# Redesigning a nanobody against a Symploca calcium-binding protein

Our target is a calcium-binding protein from an unclassified Symploca, or possibly one domain of it: MSYFLRLISLEANQTGADGFFNDDDETYIQLNGERIWEDDLETGDVVFFDDTDGFVDDIENSFFFEDFVTVSLYDEDEGLFGITEVGGNDDFLGSHIIQPTTIEPFIEVINLSESGSEYTLTYEVTSWLAV

Our starting nanobody, numbered sequentially along the chain: QVQLQESGGGLVQAGGSLRLSCTTSGLTSNLNGISWFRQAPGEEREFVGAIYWSDGSTDYADSVKGRFTISRDNAKNTFYLQMNSLKTEDTAVYYCAAFLFLPRSSNIHKVYWGQGTQVTVSS

Co-folded model of the target and the binder:
């Protein structure tokens, strides 16, 4: 079963790293481990994915997947010296498996709440009407 | 920058033929394939057919099998939808789309869409 994913909005209800030196950390979205979107978020920000702002490498807000896809949210921790560490310092903010059970289009609202954070992600799934 | 532009749409009588073109630029080695979709007013977007990059194989929706053919001209970066024996129910906006693999996953694609071209089949 094949589907299209479109992101609608991301609300930063509480960013987890609001410490004294931990401002402007970059928040990023992965699909199946692939970073596709990133931006600097503060508590109270709402992102609408109605343009290409934040999408990596000219990616459009349209993704095809078969059966399921895992969406994950991370906060990139540059630390006090602004050094990004690969594979070690990023805060995991949550993940969700999108596994549609219907061919009808739907909008889903999910909460991602790890590492002392709270985010709300809204997306639309439409089916590929197969041959 | 991946870009797709459809052309060749128009008005045609039932039983007639039309060829649509999808001119592409910026496609990369991670291309999985090019697909055609159509959407009539008030309806959801419908799969029409696809051509796969790796082996040139094609696949078609049952509603168009035997009437529609997808081909490519790699020298011109152009993909075609040949539509024969057209019916009034083929009236729609036709879109081409490019499906490109993400670097770390083979089961998800980034998708790039053309702007669409109108096909109207009159009786």
């Amino acid at each position: 079963m094949s589907y299209f994913l479109r992101l609608i909005s991301l609300e930063a209800n509480q960013t987890g790293a609001d410490g004294f030196f931990n401002d402007d950390d970059e928040t990023y979205i992965q699909l199946n481990g692939e970073r596709i979107w990133e931006d600097d978020l503060e508590t109270g920000d709402v992102v609408f994915f109605d343009d290409t702002d934040g999408f990596v490498d000219d990616i459009e807000n349209s993704f095809f997947f078969e059966d399921f896809v895992t969406v994950s949210l991370y906060d990139e921790d540059e630390g006090l010296f602004g050094i990004t560490e690969v594979g070690g310092n990023d805060d995991f903010l949550g993940s969700h498996i999108i596994q549609p059970t219907t061919i009808e289009p739907f909008i889903e609202v999910i909460n991602l709440s790890e590492s002392g954070s709270e985010y709300t992600l809204t997306y639309e799934v439409t089916s590929w009407l197969a041959v | 920058q991946v870009q797709l532009q459809e052309s060749g749409g128009g008005l045609v009588q039932a039983g007639g033929s039309l060829r649509l073109s999808c001119t592409t630029s910026g496609l990369t080695s991670n291309l999985n394939g090019i697909s055609w979709f159509r959407q009539a007013p008030g309806e959801e977007r419908e799969f029409v057919g696809a051509i796969y990059w790796s082996d040139g194989s094609t696949d078609y929706a049952d509603s168009v099998k035997g009437r529609f053919t997808i081909s490519r001209d790699n020298a011109k970066n152009t993909f075609y939808l040949q539509m024969n024996s057209l019916k009034t129910e083929d009236t729609a906006v036709y879109y081409c789309a490019a499906f490109l693999f993400l670097p770390r996953s083979s089961n998800i694609h980034k998708v790039y869409w053309g702007q669409g071209t109108q096909v109207t089949v009159s009786s």

Every structure and binding outcome here comes from computational prediction, and none from measurement.

## F99V

The binder bearing F99V is predicted to engage the target far less tightly than the parent sequence, our best design so far. In the parent, Phe99 of the CDR3 loop rests against the target's Phe4, Phe64 and Trp128. With valine, the mutant has no reliable placement. We can infer that this aromatic cluster needs a large partner, and that valine is too short.

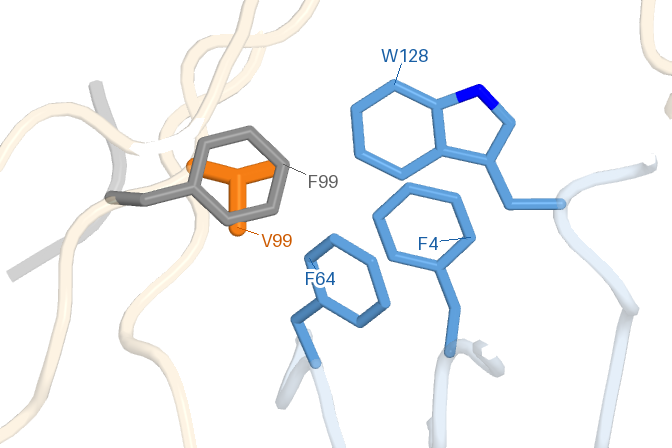
F99V beside the target's Phe4, Phe64 and Trp128, with the old side chain gray, the new one orange and target residues blue. These views use one predicted model apiece and draw its polar contacts as dashes; only those that persist from model to model count as bonds in the text.

## F99L/N107L

As a variant of the parent sequence, F99L/N107L is a much weaker predicted binder. Leucine keeps binder position 99 hydrophobic but lacks the flat ring. At 107, also in CDR3, it removes the amide that hydrogen-bonds to the target's Asn32. The mutant's pose is uncertain, and either loss could be responsible.

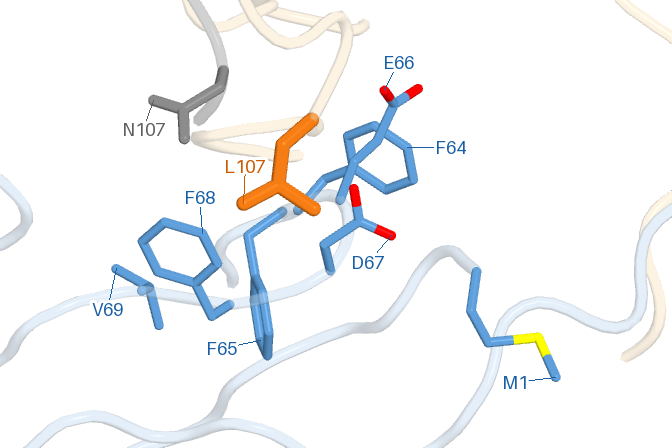
N107L, laid onto the parent's pose, near target residues including Phe64, Phe65 and Glu66.

## N107S/Y112W

The N107S/Y112W mutant is one to drop, with much poorer predicted binding. Serine is polar but shorter than the asparagine that reaches the target's Asn32. Tryptophan is bulkier than the CDR3 tyrosine lying against the target's Glu60. With no trustworthy pose, we cannot tell whether reach or bulk matters.

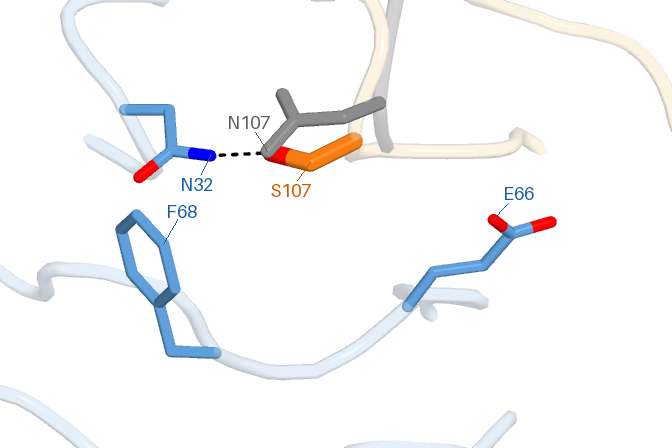
N107S with the target's Asn32, Glu66 and Phe68.

## N107T

Against this target, N107T is a better predicted binder than the parent sequence. Threonine hydrogen-bonds to the target's Asn32, just as asparagine does, so that contact alone does not explain the gain. Perhaps the branched side chain steadies the loop. We carry Thr107 forward.

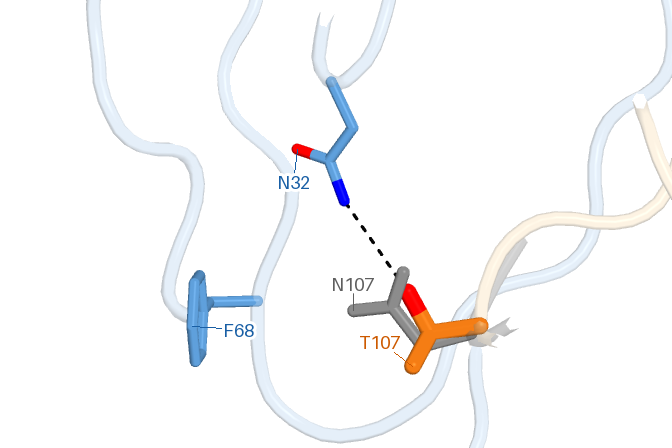
N107T with the target's Asn32 and Phe68.

## H109W/K110L

The binder bearing H109W/K110L is expected to hold the target less tightly than the parent sequence does. In the parent's CDR3, His109 leans on the target's Phe64 and pairs with it backbone to backbone, while Lys110 touches the target's Ile59. The mutant settles into no dependable pose. Tryptophan may crowd the backbone pairing, or the lysine's charge may be missed on this acidic target.

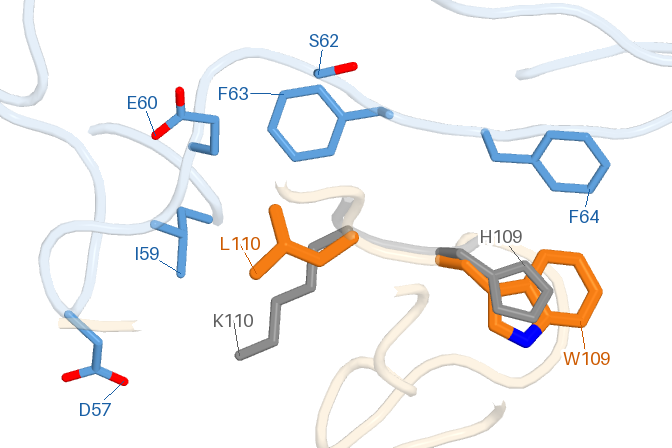
H109W/K110L with target residues including Ile59, Phe63 and Phe64.

## L102Q/I108V

L102Q/I108V is computed to be a far weaker binder than the parent sequence. In the parent's CDR3, Leu102 lies against the target's Glu34, and Ile108 against its Asn32 and Val69. Glutamine makes the first position polar, and valine trims the second. Both reduce the loop's nonpolar surface, a plausible cause, although the mutant's placement is too uncertain to check.

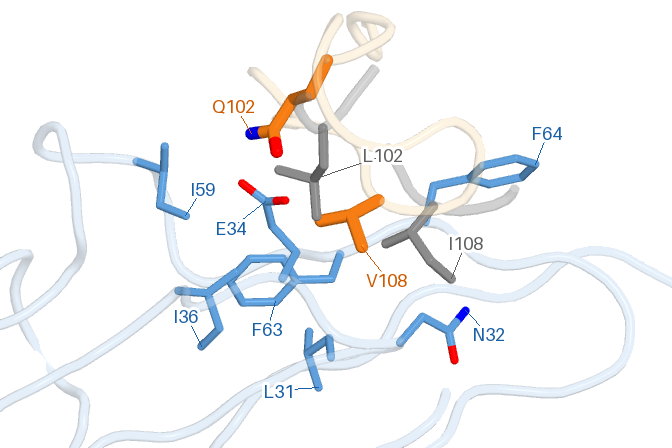
L102Q/I108V with target residues including Leu31, Asn32, Glu34 and Ile36.

## P103E/T107E

The P103E/T107E mutant is a keeper, predicted to bind the target better. In CDR3, Pro103 rests on the target's Glu34. Its replacement makes a backbone hydrogen bond to that residue, but also brings two negative charges close together. The binder's Glu107 gives up threonine's hydrogen bond and only grazes the target's Asn32, Phe64, Phe65 and Glu66.

These mixed changes do not clearly explain the gain. Both glutamates enter the parent sequence.

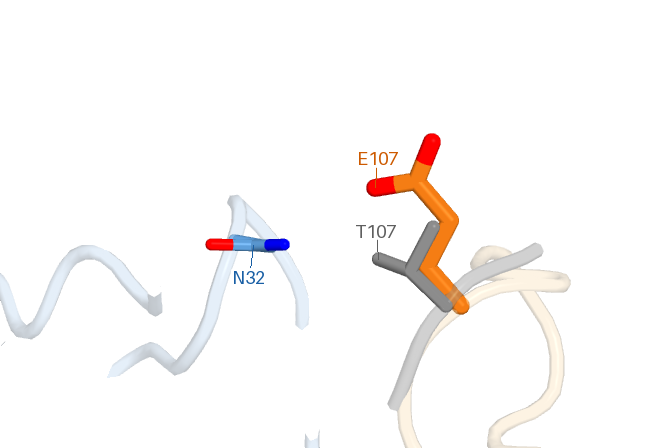
T107E beside the target's Asn32.

## Y52S/S105R

For this target, Y52S/S105R is a far worse predicted binder than the parent sequence. Tyr52, in CDR2, has no lasting target contact, and Ser105, in CDR3, just brushes the target's Asn32 and Glu34. Arginine might seem suited to an acidic neighbor, yet no convincing pose emerges. It may be too large here, or the tyrosine may support the binder's own loops.

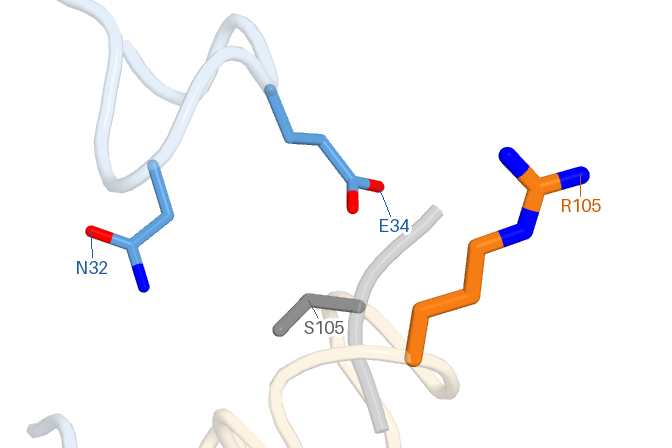
S105R, laid onto the parent's pose, near the target's Asn32 and Glu34.

## E103D/E107L

The binder bearing E103D/E107L is modelled as engaging the target far less tightly than the parent sequence does. Aspartate keeps the negative charge near the target's Glu34, on a shorter side chain. Leucine replaces the lightly touching glutamate near the target's Asn32. The pose is unresolved. Both mutants with Leu107 fare badly, suggesting a polar preference, but each carries another substitution.

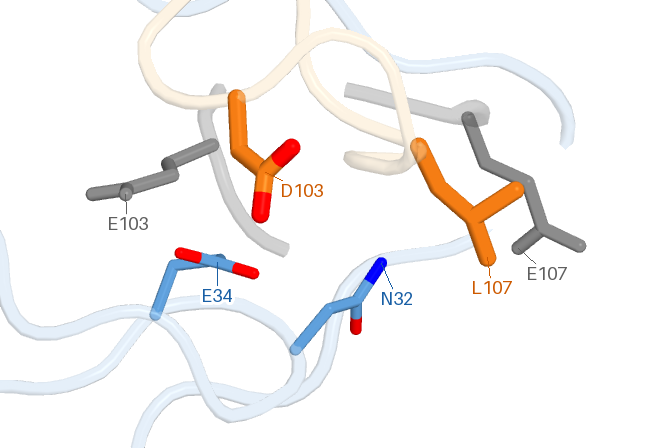
E103D/E107L with the target's Asn32 and Glu34.

## H109F/Y112N

As a variant of the parent sequence, H109F/Y112N is a much weaker predicted binder. The binder's Phe109 keeps both the packing and the backbone pairing with the target's Phe64, and its Asn112 still touches the target's Glu60. Elsewhere, the binder's Gln1 gains a hydrogen bond to the backbone of target Asp58, while its Val111 loses contact with target Phe63.

That loss may signal a poorer fit along the target's strand, but the contacts change little for so large a decline.

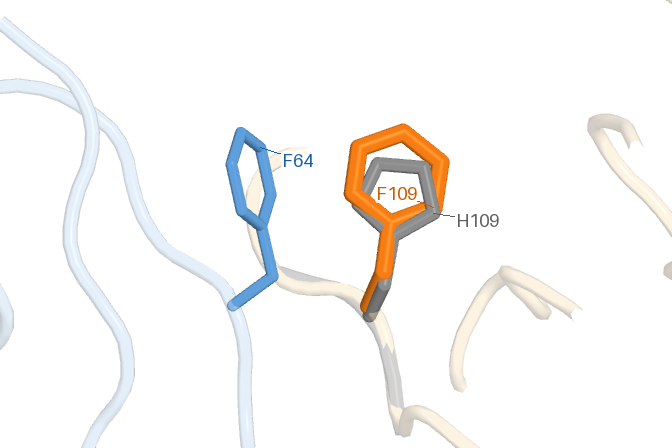
H109F beside the target's Phe64.

## G33M/H109A

The G33M/H109A mutant is one to keep, with improved predicted binding. In CDR1, Gly33 makes no consistent target contact, whereas methionine reaches the target's Trp128, laying a flexible nonpolar chain against the ring. The binder's Ala109 retains the packing and backbone pairing with the target's Phe64.

So position 109 needs no ring for those contacts. We cannot divide the credit between the substitutions, and both join the parent sequence.

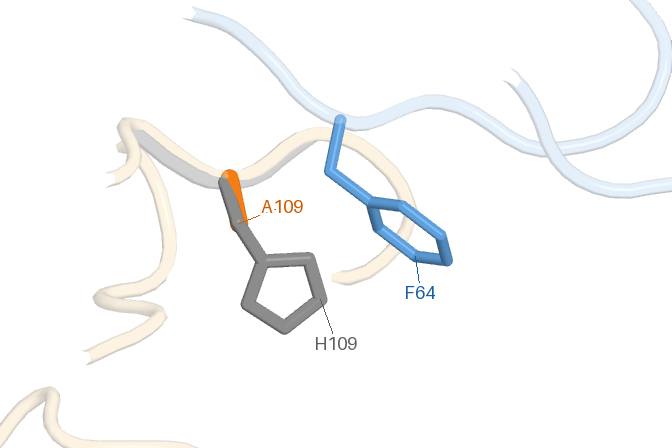
H109A beside the target's Phe64.

## E107T/K110Y

Toward the target, E107T/K110Y is a much worse predicted binder than the parent sequence. Like the glutamate, the binder's Thr107 only skims the target's Phe64, Phe65 and Glu66, and it brushes Asn32 too. The binder's Tyr110 touches the target's Ile59 and Phe63, as lysine does.

The contacts offer little explanation. Since threonine helps in an earlier background, we might suspect the lost positive charge at 110, which the K110L-containing mutant also lacks.

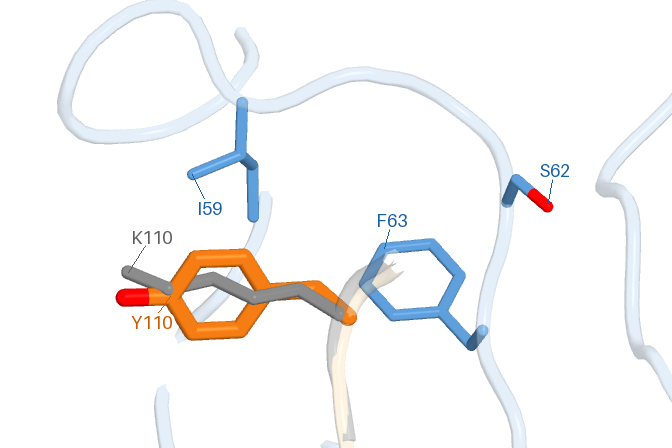
K110Y with the target's Ile59, Ser62 and Phe63.

## L102R/V111P

The binder bearing L102R/V111P is predicted to grip the target far less tightly than the parent sequence does. In CDR3, Val111 nestles against the target's Phe4, Ser62, Phe63 and Phe64, and pairs with the backbone of Ser62. Proline has no amide hydrogen to donate and could disrupt that pairing. Arginine, meanwhile, replaces the nonpolar leucine lying on the target's Glu34. With no credible pose, either could be at fault.

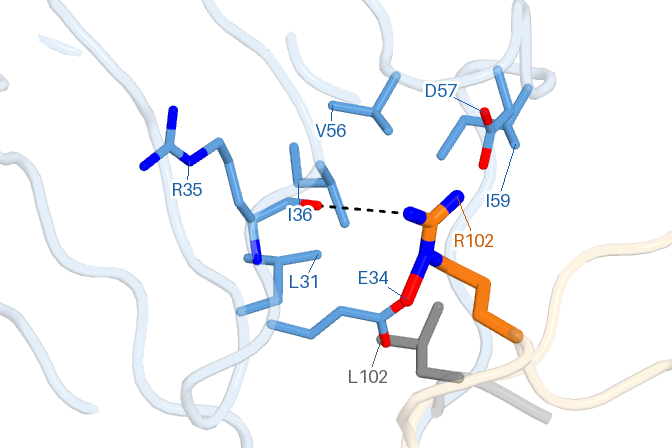
L102R with target residues including Glu34, Arg35 and Ile36.

## E103P/I108V

E103P/I108V is expected to be a far weaker binder than the parent sequence. The restored Pro103 rests on the target's Glu34, giving up the backbone hydrogen bond but relieving the charge repulsion. The binder's Val108 still meets the target's Asn32 but no longer reaches its Val69. Both mutants with Val108 do poorly, so isoleucine's extra carbon may fill useful space.

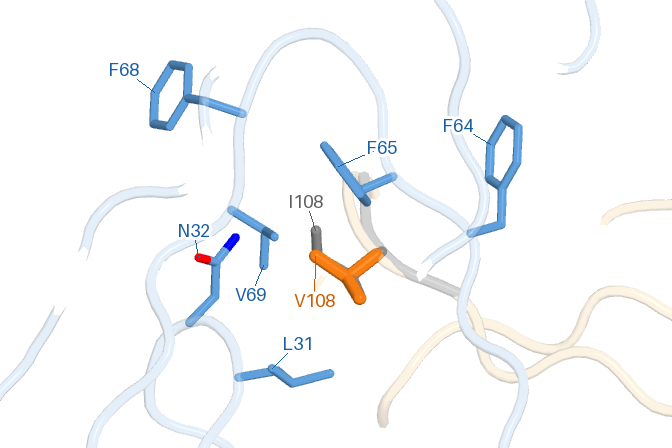
I108V with target residues including Leu31, Asn32 and Val69.

## F99L/S105L

The F99L/S105L mutant is a discard, with far worse predicted binding. Leucine again replaces the ring that meets the target's Phe4, Phe64 and Trp128, and another replaces the small serine near the target's Asn32. The mutant cannot be placed with confidence. Every replacement of Phe99 accompanies a large loss, although only F99V isolates that position.

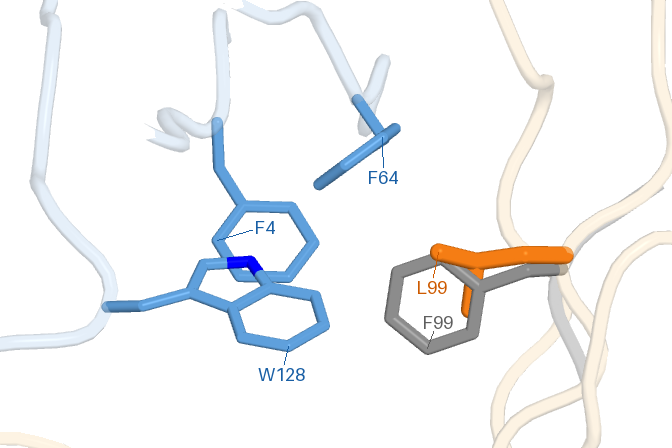
F99L with the target's Phe4, Phe64 and Trp128.

## F101P/E103P

With respect to the target, F101P/E103P is a better predicted binder than the parent sequence. CDR3 position 101 makes no sustained target contact with either side chain. Pro103 only grazes the target's Glu34, with neither the hydrogen bond nor the repulsion. New contacts appear elsewhere: the binder's Leu102 meets target Ile36, its Ser105 hydrogen-bonds to the backbone of target Asn32, and its framework Phe47 touches target Ala130.

The prolines may hold the loop in a favorable shape, and we keep both. Pro103's presence here also points toward Val108 as the problem in E103P/I108V, though the backgrounds differ.

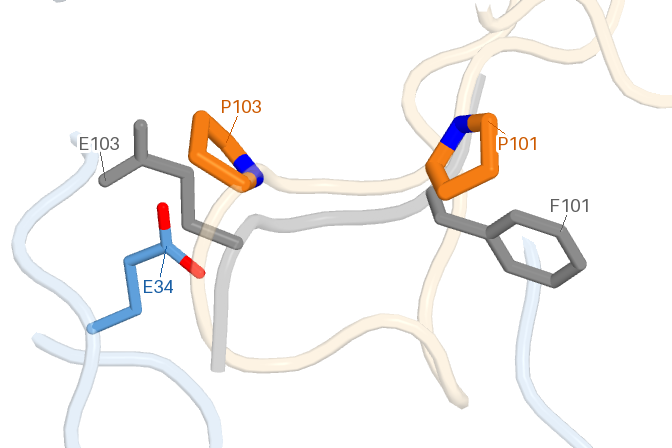
F101P/E103P near the target's Glu34.

## What this target wants from a binder

The best design carries G33M/F101P/N107E/H109A relative to the start. It has a confidently modelled interface and far better predicted binding.

Its sequence is: QVQLQESGGGLVQAGGSLRLSCTTSGLTSNLNMISWFRQAPGEEREFVGAIYWSDGSTDYADSVKGRFTISRDNAKNTFYLQMNSLKTEDTAVYYCAAFLPLPRSSEIAKVYWGQGTQVTVSS

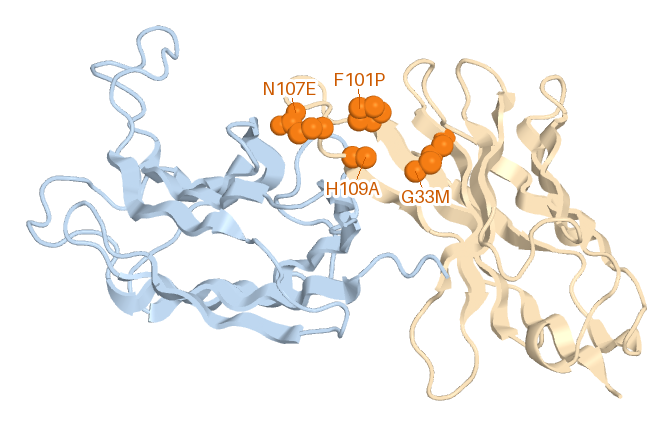
The whole final complex, with the target pale blue, the binder pale orange and side chains that differ from the start as orange spheres.

The predictions favor a large aromatic side chain at binder position 99, facing the target's Phe4, Phe64 and Trp128. The binder's Met33 and framework Phe37, Phe47 and Trp113 add nonpolar cover around that cluster. They also favor preserving the backbone pairing of binder Ala109 and Val111 with target Phe64 and Ser62, with a small side chain at 109. Alongside, the binder keeps Lys110 against target Ile59 and Tyr112 against target Asp58 and Glu60.

Around the target's Asn32 and Glu34, the favored loop has prolines at 101 and 103, nonpolar Leu102 and Ile108, and a small polar Ser105. Position 107 does well with threonine or glutamate, depending on background, and Glu107 hydrogen-bonds to target Asn32 in the final model.

The clearest thing to avoid is shrinking the binder's Phe99. More tentatively, because the evidence comes from paired substitutions, the predictions disfavor polar residues at 102, bulk at 105 or 109, leucine at 107, valine at 108, proline at 111, and replacing Lys110 or Tyr112.